Mutating an antibody Fv against the FDX-ACB domain of phenylalanine–tRNA ligase

The target is the FDX-ACB domain of the phenylalanine–tRNA ligase beta subunit from Anaplasma marginale.

Target sequence: HKYQPVKRDFAFVLDQGVQSQALVDVVGCIPGVAEVSVFDFYCGDNIPEGKVSIAVAVVMISKVGTMTESEIKDVSERIIALVAQKLGGELR

Starting Fv, numbered sequentially along each chain: VH: EVHLQQSGPELVKPGASVKMSCKTSGYTSTNYDMHWMKQSHGKSLEWIGGIMIDKGKPTYNQKFKVRATLTVGRSSSTAYMDLRSLTSEDSAVYYCVRDEHRRGRLIQVWGAGTTVTVSS VL: DIVLTQSPGSLTVSLGQRATISCRASESLELFGVNFLHWYQQKPGQSPKLLIYRASNLAFGIPARFNGSGSGTDFALTINPVEADDVATYFCQQALRSPNTFGGGTKLEIK

Every structure here is computed, and each mutation's effect is inferred from those predictions rather than measured.

The first candidate changes heavy Gly50 to Asp and light Ser98 to Thr. The glycine, in CDR-H2, grazes target Asn46, while the serine, in CDR-L3, hydrogen bonds to target Asp45. Together they are predicted to diminish binding sharply, so the starting design remains the parent. The complex has no reliable pose. A new carboxylate near an acidic target loop could be unwelcome, as could threonine's extra methyl, but the two effects cannot be separated.

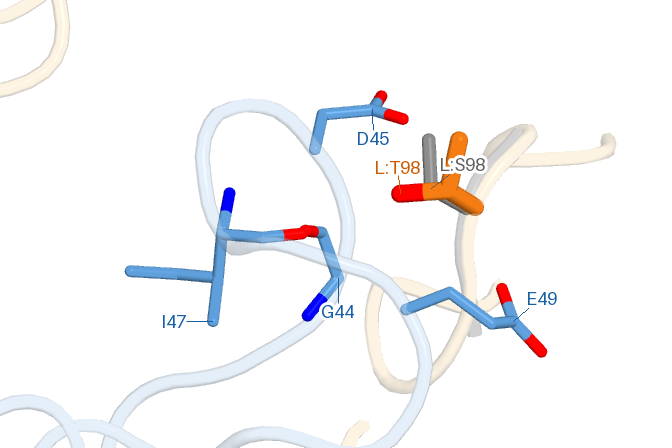
Light Ser98 to Thr is overlaid on the parent's pose near target Gly44, Asp45 and Ile47, with the old side chain gray, the new one orange and target residues blue. Here and below, any dashes link polar atoms that lie close in one sampled model; the text counts only contacts that most of the models share.

Next comes light Phe36 to Asn, replacing a CDR-L1 ring that rests against target Phe41 and Cys43. This is predicted to diminish binding, and the model cannot place the variant with confidence. A small polar amide is probably a poor substitute for an aromatic face on this nonpolar patch.

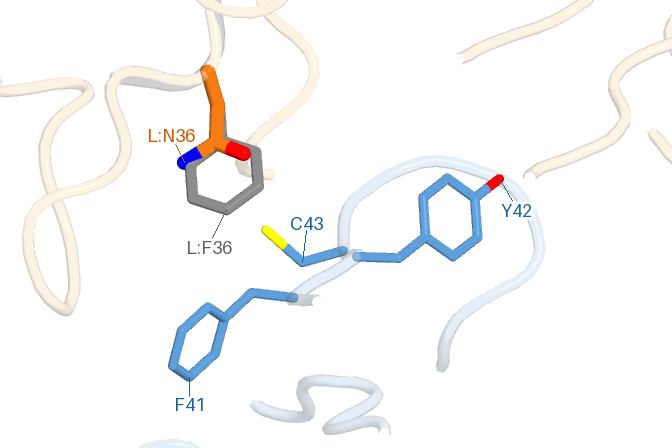
Light Phe36 to Asn is overlaid on the parent's pose beside target Phe41, Tyr42 and Cys43.

Heavy His35, in CDR-H1, lies against target Asp45 and Asn46, and this candidate turns it into Tyr. The mutation is predicted to diminish binding greatly. No dependable pose emerges, but one plausible reading is that the longer side chain crowds the target loop where histidine fits.

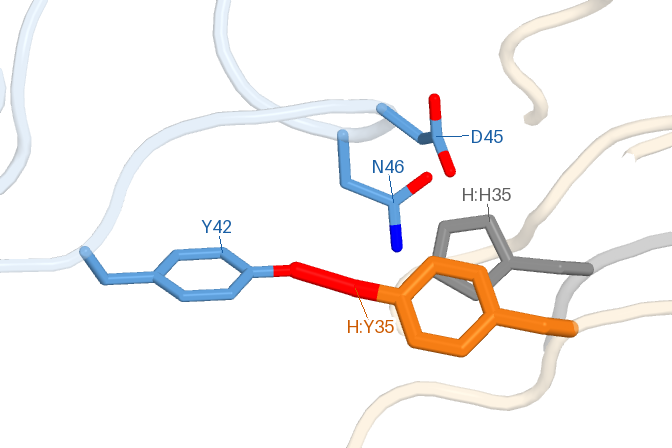
Heavy His35 to Tyr is shown with target Tyr42, Asp45 and Asn46.

Heavy Arg105 to Gln alters a CDR-H3 residue that makes no consistent contact with the target. It is predicted to boost binding, and the candidate becomes the parent. The glutamine has no lasting contact either, although light Phe32 now touches target Gln16. The contacts do not really explain the gain; removing a charge from this arginine-rich loop may change how it settles.

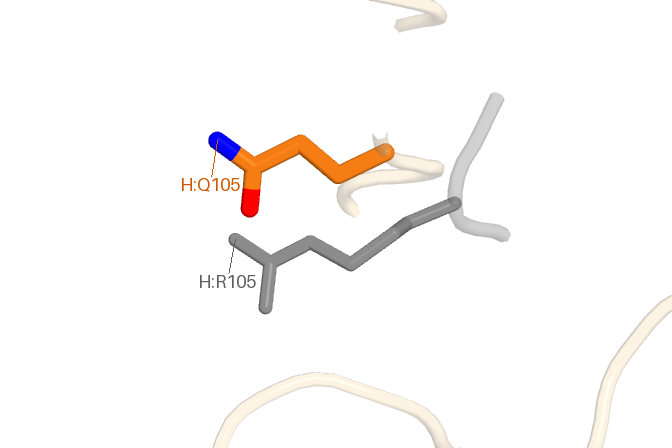
Heavy Arg105 to Gln is shown with no target residue near enough to draw.

The following candidate pairs heavy Gly50 to Ala with heavy Thr59 to Leu. Both sit in CDR-H2 by target Asn46, which the glycine brushes and the threonine hydrogen bonds to. The pair is predicted to diminish binding severely and leaves the pose uncertain. Leucine cannot supply the hydroxyl's hydrogen bond, and even a methyl may be too much at heavy position 50, though neither mutation is tested alone.

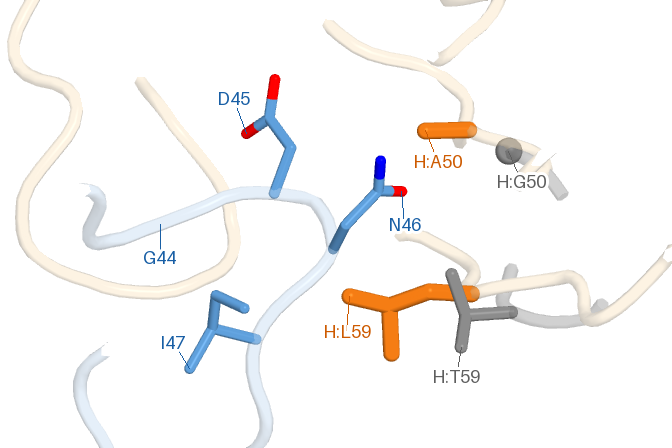
Heavy Gly50 to Ala and Thr59 to Leu appear with target Gly44, Asp45, Asn46 and Ile47.

In the parent, heavy His101 of CDR-H3 hydrogen bonds to target Asp40 and leans on target Tyr42. Changing it to Arg is predicted to boost binding, so this mutation joins heavy Gln105 in the new parent. Arginine keeps the ring contact and forms a salt bridge with target Asp40. Elsewhere, heavy Asp33 gains a hydrogen bond to target Tyr42, and light Phe32 reaches target Val18. The flat, charged guanidinium likely suits a site that offers both a carboxylate and an aromatic ring.

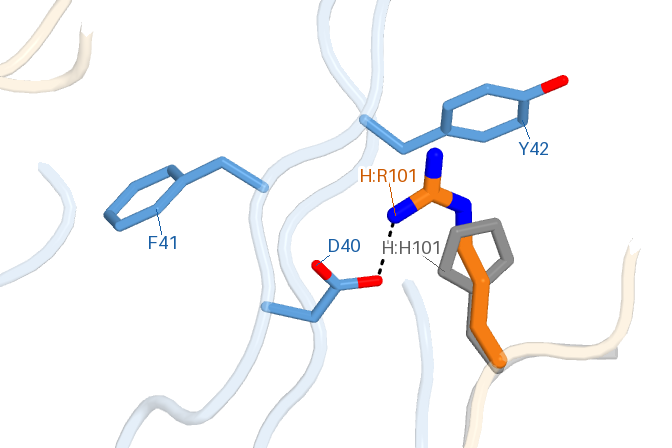
Heavy His101 to Arg is shown beside target Asp40, Phe41 and Tyr42.

Heavy Arg101 to Lys then changes the residue that bridges to target Asp40 and lies on target Tyr42. Lysine is predicted to diminish binding, and arginine stays. The ring contact survives, but the salt bridge goes and the amine sits near the like charge of target Arg92. Light Phe36 picks up target Tyr42, while the contacts just gained by heavy Asp33 and light Phe32 disappear. Positive charge alone seems insufficient, and arginine's reach and hydrogen-bonding geometry probably matter.

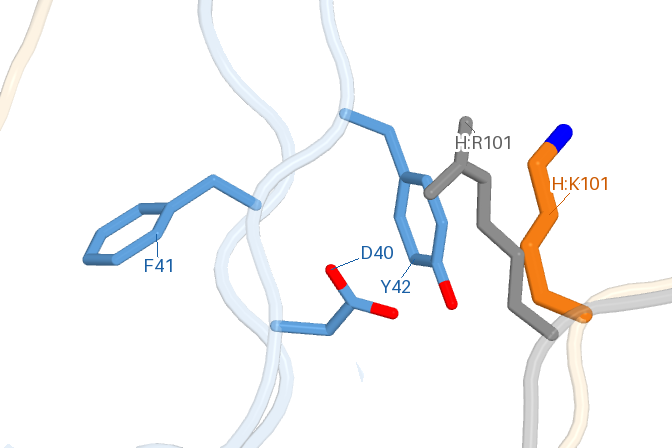
Heavy Arg101 to Lys is shown beside target Asp40, Phe41 and Tyr42.

Another candidate combines heavy Met52 to Leu with light Asn100 to Arg. The methionine, in CDR-H2, runs against target Arg92, and the asparagine, in CDR-L3, hydrogen bonds with both the backbone and side chain of target Asp45. The combination is predicted to diminish binding substantially, with no trustworthy pose. Arginine may be too long for such close-range bonding despite its complementary charge, though the branched leucine could also be responsible.

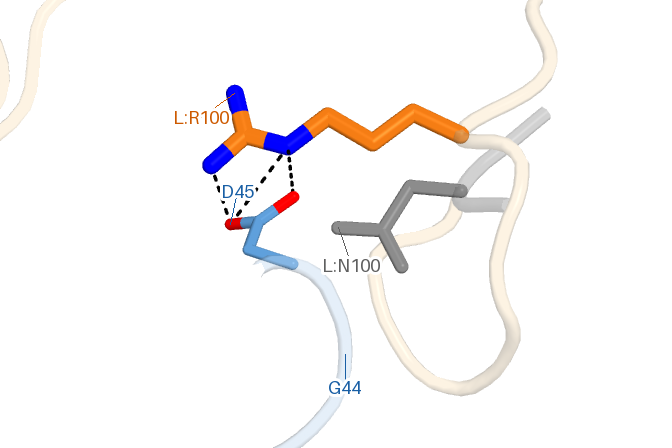
Light Asn100 to Arg is drawn with target Gly44 and Asp45.

Light Leu31 to Pro and light Pro99 to Asn are tried together. The leucine, in CDR-L1, contacts target Gln16, and the proline, in CDR-L3, only skims target Asp45. This candidate is predicted to diminish binding steeply and cannot be docked convincingly. Proline restricts the backbone, so adding one and removing another could reshape either loop.

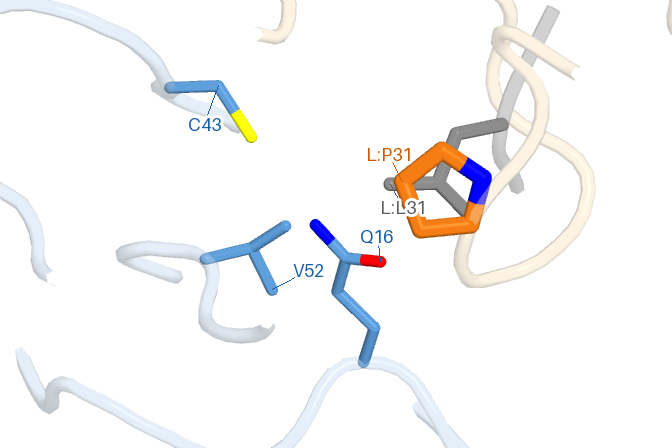
Light Leu31 to Pro is drawn with target Gln16, Cys43 and Val52.

Heavy Arg103, in CDR-H3, forms a salt bridge with target Asp9 and lies against target Phe39 and Ala57. Its mutation to Tyr is predicted to diminish binding by a wide margin. The tyrosine makes only glancing contact with target Asp9 and Phe39, although light Phe36 adds a contact with target Tyr42. The salt bridge is gone, but the cost may lie as much in fitting a bulky, rigid ring where a flexible chain sat.

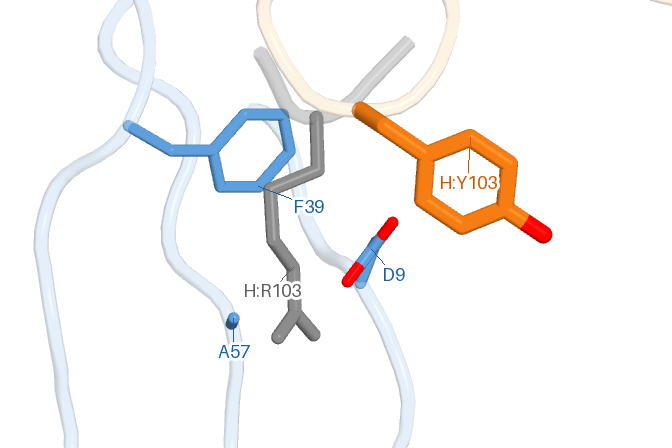
Heavy Arg103 to Tyr appears with target Asp9, Phe39 and Ala57.

The next pair is heavy His35 to Trp and light Leu96 to Asn. The histidine sits against target Asp45 and Asn46, while the leucine, in CDR-L3, has a faint contact with target Cys43 and Gly44. They are predicted to diminish binding strongly, and the pose is unresolved. That agrees with the idea, raised by tyrosine, that heavy position 35 lacks room for a larger ring, but the light mutation may contribute.

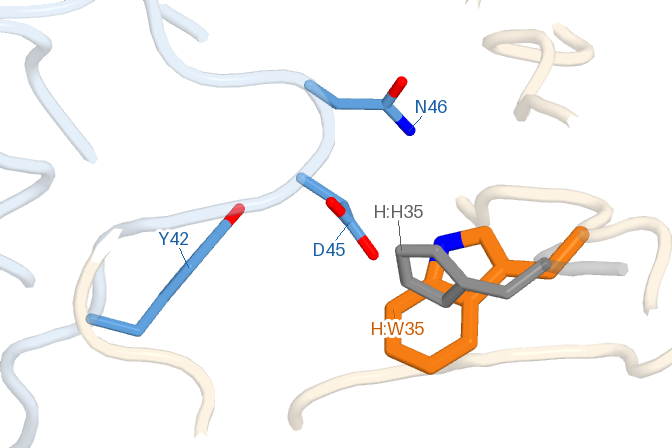
Heavy His35 to Trp is shown with target Tyr42, Asp45 and Asn46.

Light Phe36 to Leu comes with light Pro99 to Phe, changing the ring on target Phe41 and Cys43 and the proline at the edge of target Asp45. Again the mutations are predicted to diminish binding greatly, without a credible pose. Leucine is nonpolar but lacks a flat aromatic face, and phenylalanine adds bulk to CDR-L3 while freeing its backbone. Either could account for the loss.

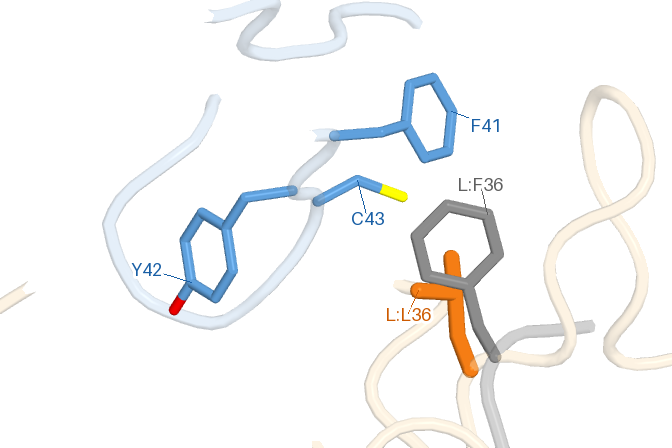
Light Phe36 to Leu is shown against target Phe41, Tyr42 and Cys43.

Light Pro99 to Asn now appears alone, at a residue that scarcely meets target Asp45. By itself it is predicted to diminish binding sharply, and no reliable pose is found. This mutation could therefore explain the earlier result with light Leu31 to Pro, leaving that partner's effect unknown. The proline probably shapes the loop so that its neighbors, light Ser98 and Asn100, can hydrogen bond to target Asp45.

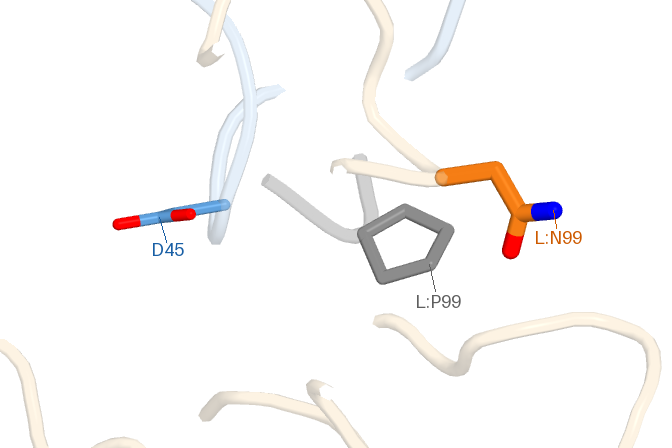
Light Pro99 to Asn is drawn next to target Asp45.

Heavy Arg101 to Phe puts a ring in place of the side chain that pairs with target Asp40 and rests on target Tyr42. It is predicted to diminish binding severely. Phenylalanine still meets the tyrosine but offers the aspartate nothing. As with lysine, heavy Asp33 loses its bond to target Tyr42 and light Phe32 leaves target Val18. New contacts, including heavy Met52 with target Asn46 and light Arg54 with the backbone of target Phe41, do not compensate. Across histidine, arginine, lysine and phenylalanine, engaging target Asp40 appears to be what counts.

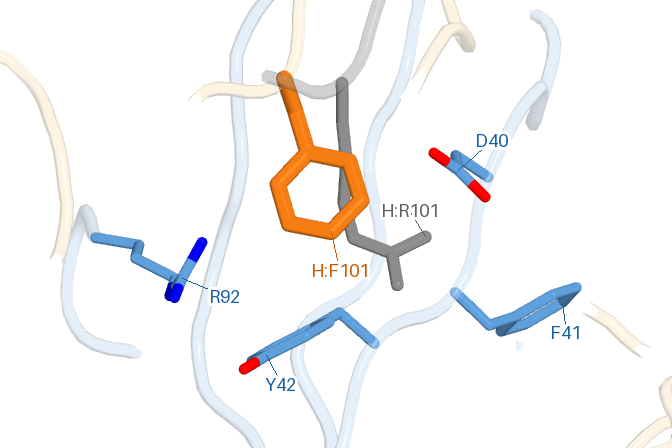
Heavy Arg101 to Phe appears among target Asp40, Phe41, Tyr42 and Arg92.

A further candidate makes heavy Arg103 to Gly and light Asn100 to Ser. The arginine contacts target Asp9, Phe39 and Ala57, and the asparagine hydrogen bonds to target Asp45. The pair is predicted to leave binding about unchanged, so the parent is retained. Glycine merely grazes target Phe39, while serine keeps hydrogen bonds to target Asp45 but loses the one to its backbone. Heavy Asp33 releases target Tyr42, and heavy His35 leaves target Asp45. Unless serine offsets a loss, the salt bridge to target Asp9 is dispensable, which would point to bulk as tyrosine's problem at heavy position 103.

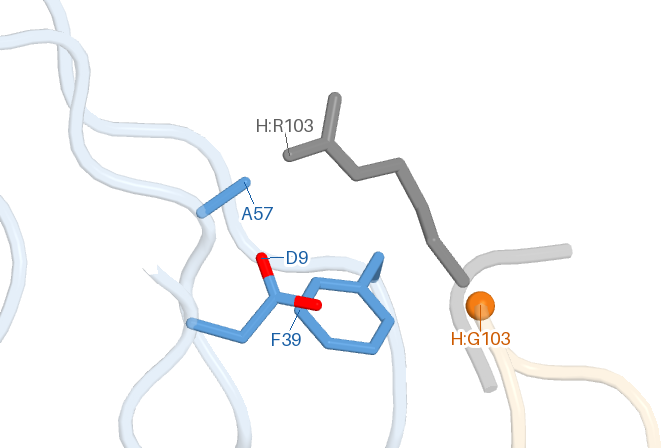
Heavy Arg103 to Gly is shown with target Asp9, Phe39 and Ala57.

Light Phe36 to Tyr adds just a hydroxyl to the ring that contacts target Phe41 and Cys43. The addition is predicted to diminish binding greatly, and the model finds no secure placement. The hydroxyl may clash or be buried without a partner. Taken with the asparagine result, this suggests a closely fitted site that prefers a nonpolar ring.

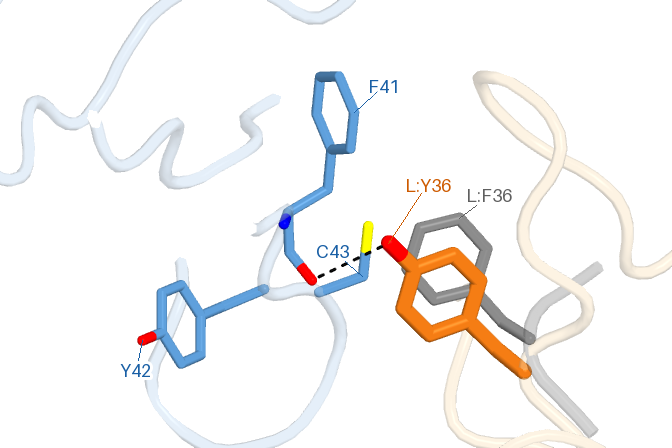
Light Phe36 to Tyr is shown against target Phe41, Tyr42 and Cys43.

Light Phe32 to Met is combined with light Asn100 to Ser. The phenylalanine, in CDR-L1, touches target Gln16, Val18, Phe41 and Val52, and the asparagine bonds to target Asp45. This candidate is predicted to boost binding and becomes the parent. Methionine keeps only target Gln16 and Val52, and serine still hydrogen bonds to target Asp45. Heavy Met52 gains target Asn46, and heavy Arg101 gains target Phe39 while nearing target Arg92. Heavy Asp33 loses its bond to target Tyr42, and heavy Arg103 gives up its salt bridge to target Asp9 and its contact with target Phe39. Slimmer side chains may let the Fv seat differently, but the contacts give no clear explanation, and neither mutation can be credited alone.

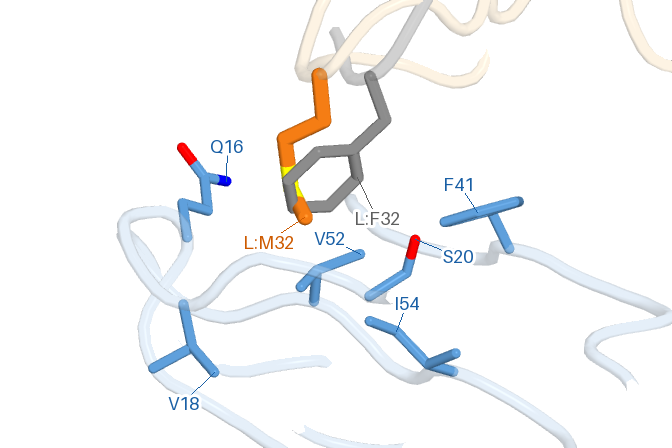
Light Phe32 to Met is drawn with target Gln16, Val18, Phe41 and Val52 among its neighbors.

That candidate is the best overall, carrying heavy His101 to Arg, heavy Arg105 to Gln, light Phe32 to Met and light Asn100 to Ser. Its modelled interface is confident, and it is predicted to bind far better than the starting design.

Final Fv: VH: EVHLQQSGPELVKPGASVKMSCKTSGYTSTNYDMHWMKQSHGKSLEWIGGIMIDKGKPTYNQKFKVRATLTVGRSSSTAYMDLRSLTSEDSAVYYCVRDERRRGQLIQVWGAGTTVTVSS VL: DIVLTQSPGSLTVSLGQRATISCRASESLELMGVNFLHWYQQKPGQSPKLLIYRASNLAFGIPARFNGSGSGTDFALTINPVEADDVATYFCQQALRSPSTFGGGTKLEIK

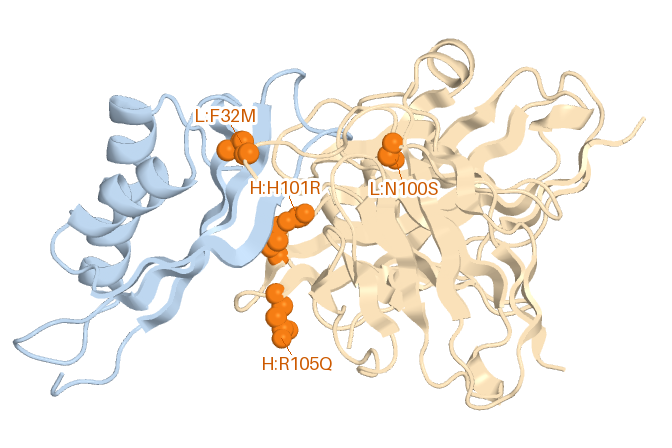
The final complex shows the target in pale blue, the binder in pale orange and the side chains that differ from the start as orange spheres.

The predictions favor a binder built around the target stretch from Phe39 to Asn46. Target Asp40 is best met by arginine at heavy 101, which also lies on target Phe39 and Tyr42, with light Arg54 as another salt-bridge partner. Target Phe41 and Cys43 favor phenylalanine at light 36, while flexible methionine at light 32 suits target Gln16 and Val52. Target Asp45 and Asn46 take compact hydrogen-bonding residues: light Ser98, light Ser100 and heavy Thr59, with light Pro99 likely holding its loop in shape. Nearby, heavy Asp33 and Lys55 complement target Arg92 and Glu90, respectively, though neither was varied. Target Asp9 can apparently be served by CDR-H3 backbone hydrogen bonds, and glutamine is favored over arginine at heavy 105.

The predictions disfavor larger rings at heavy 35, lysine or phenylalanine at heavy 101, tyrosine at heavy 103, polar groups at light 36 and replacement of light Pro99. Heavy Gly50 is probably best kept too, although that evidence comes only from paired mutations.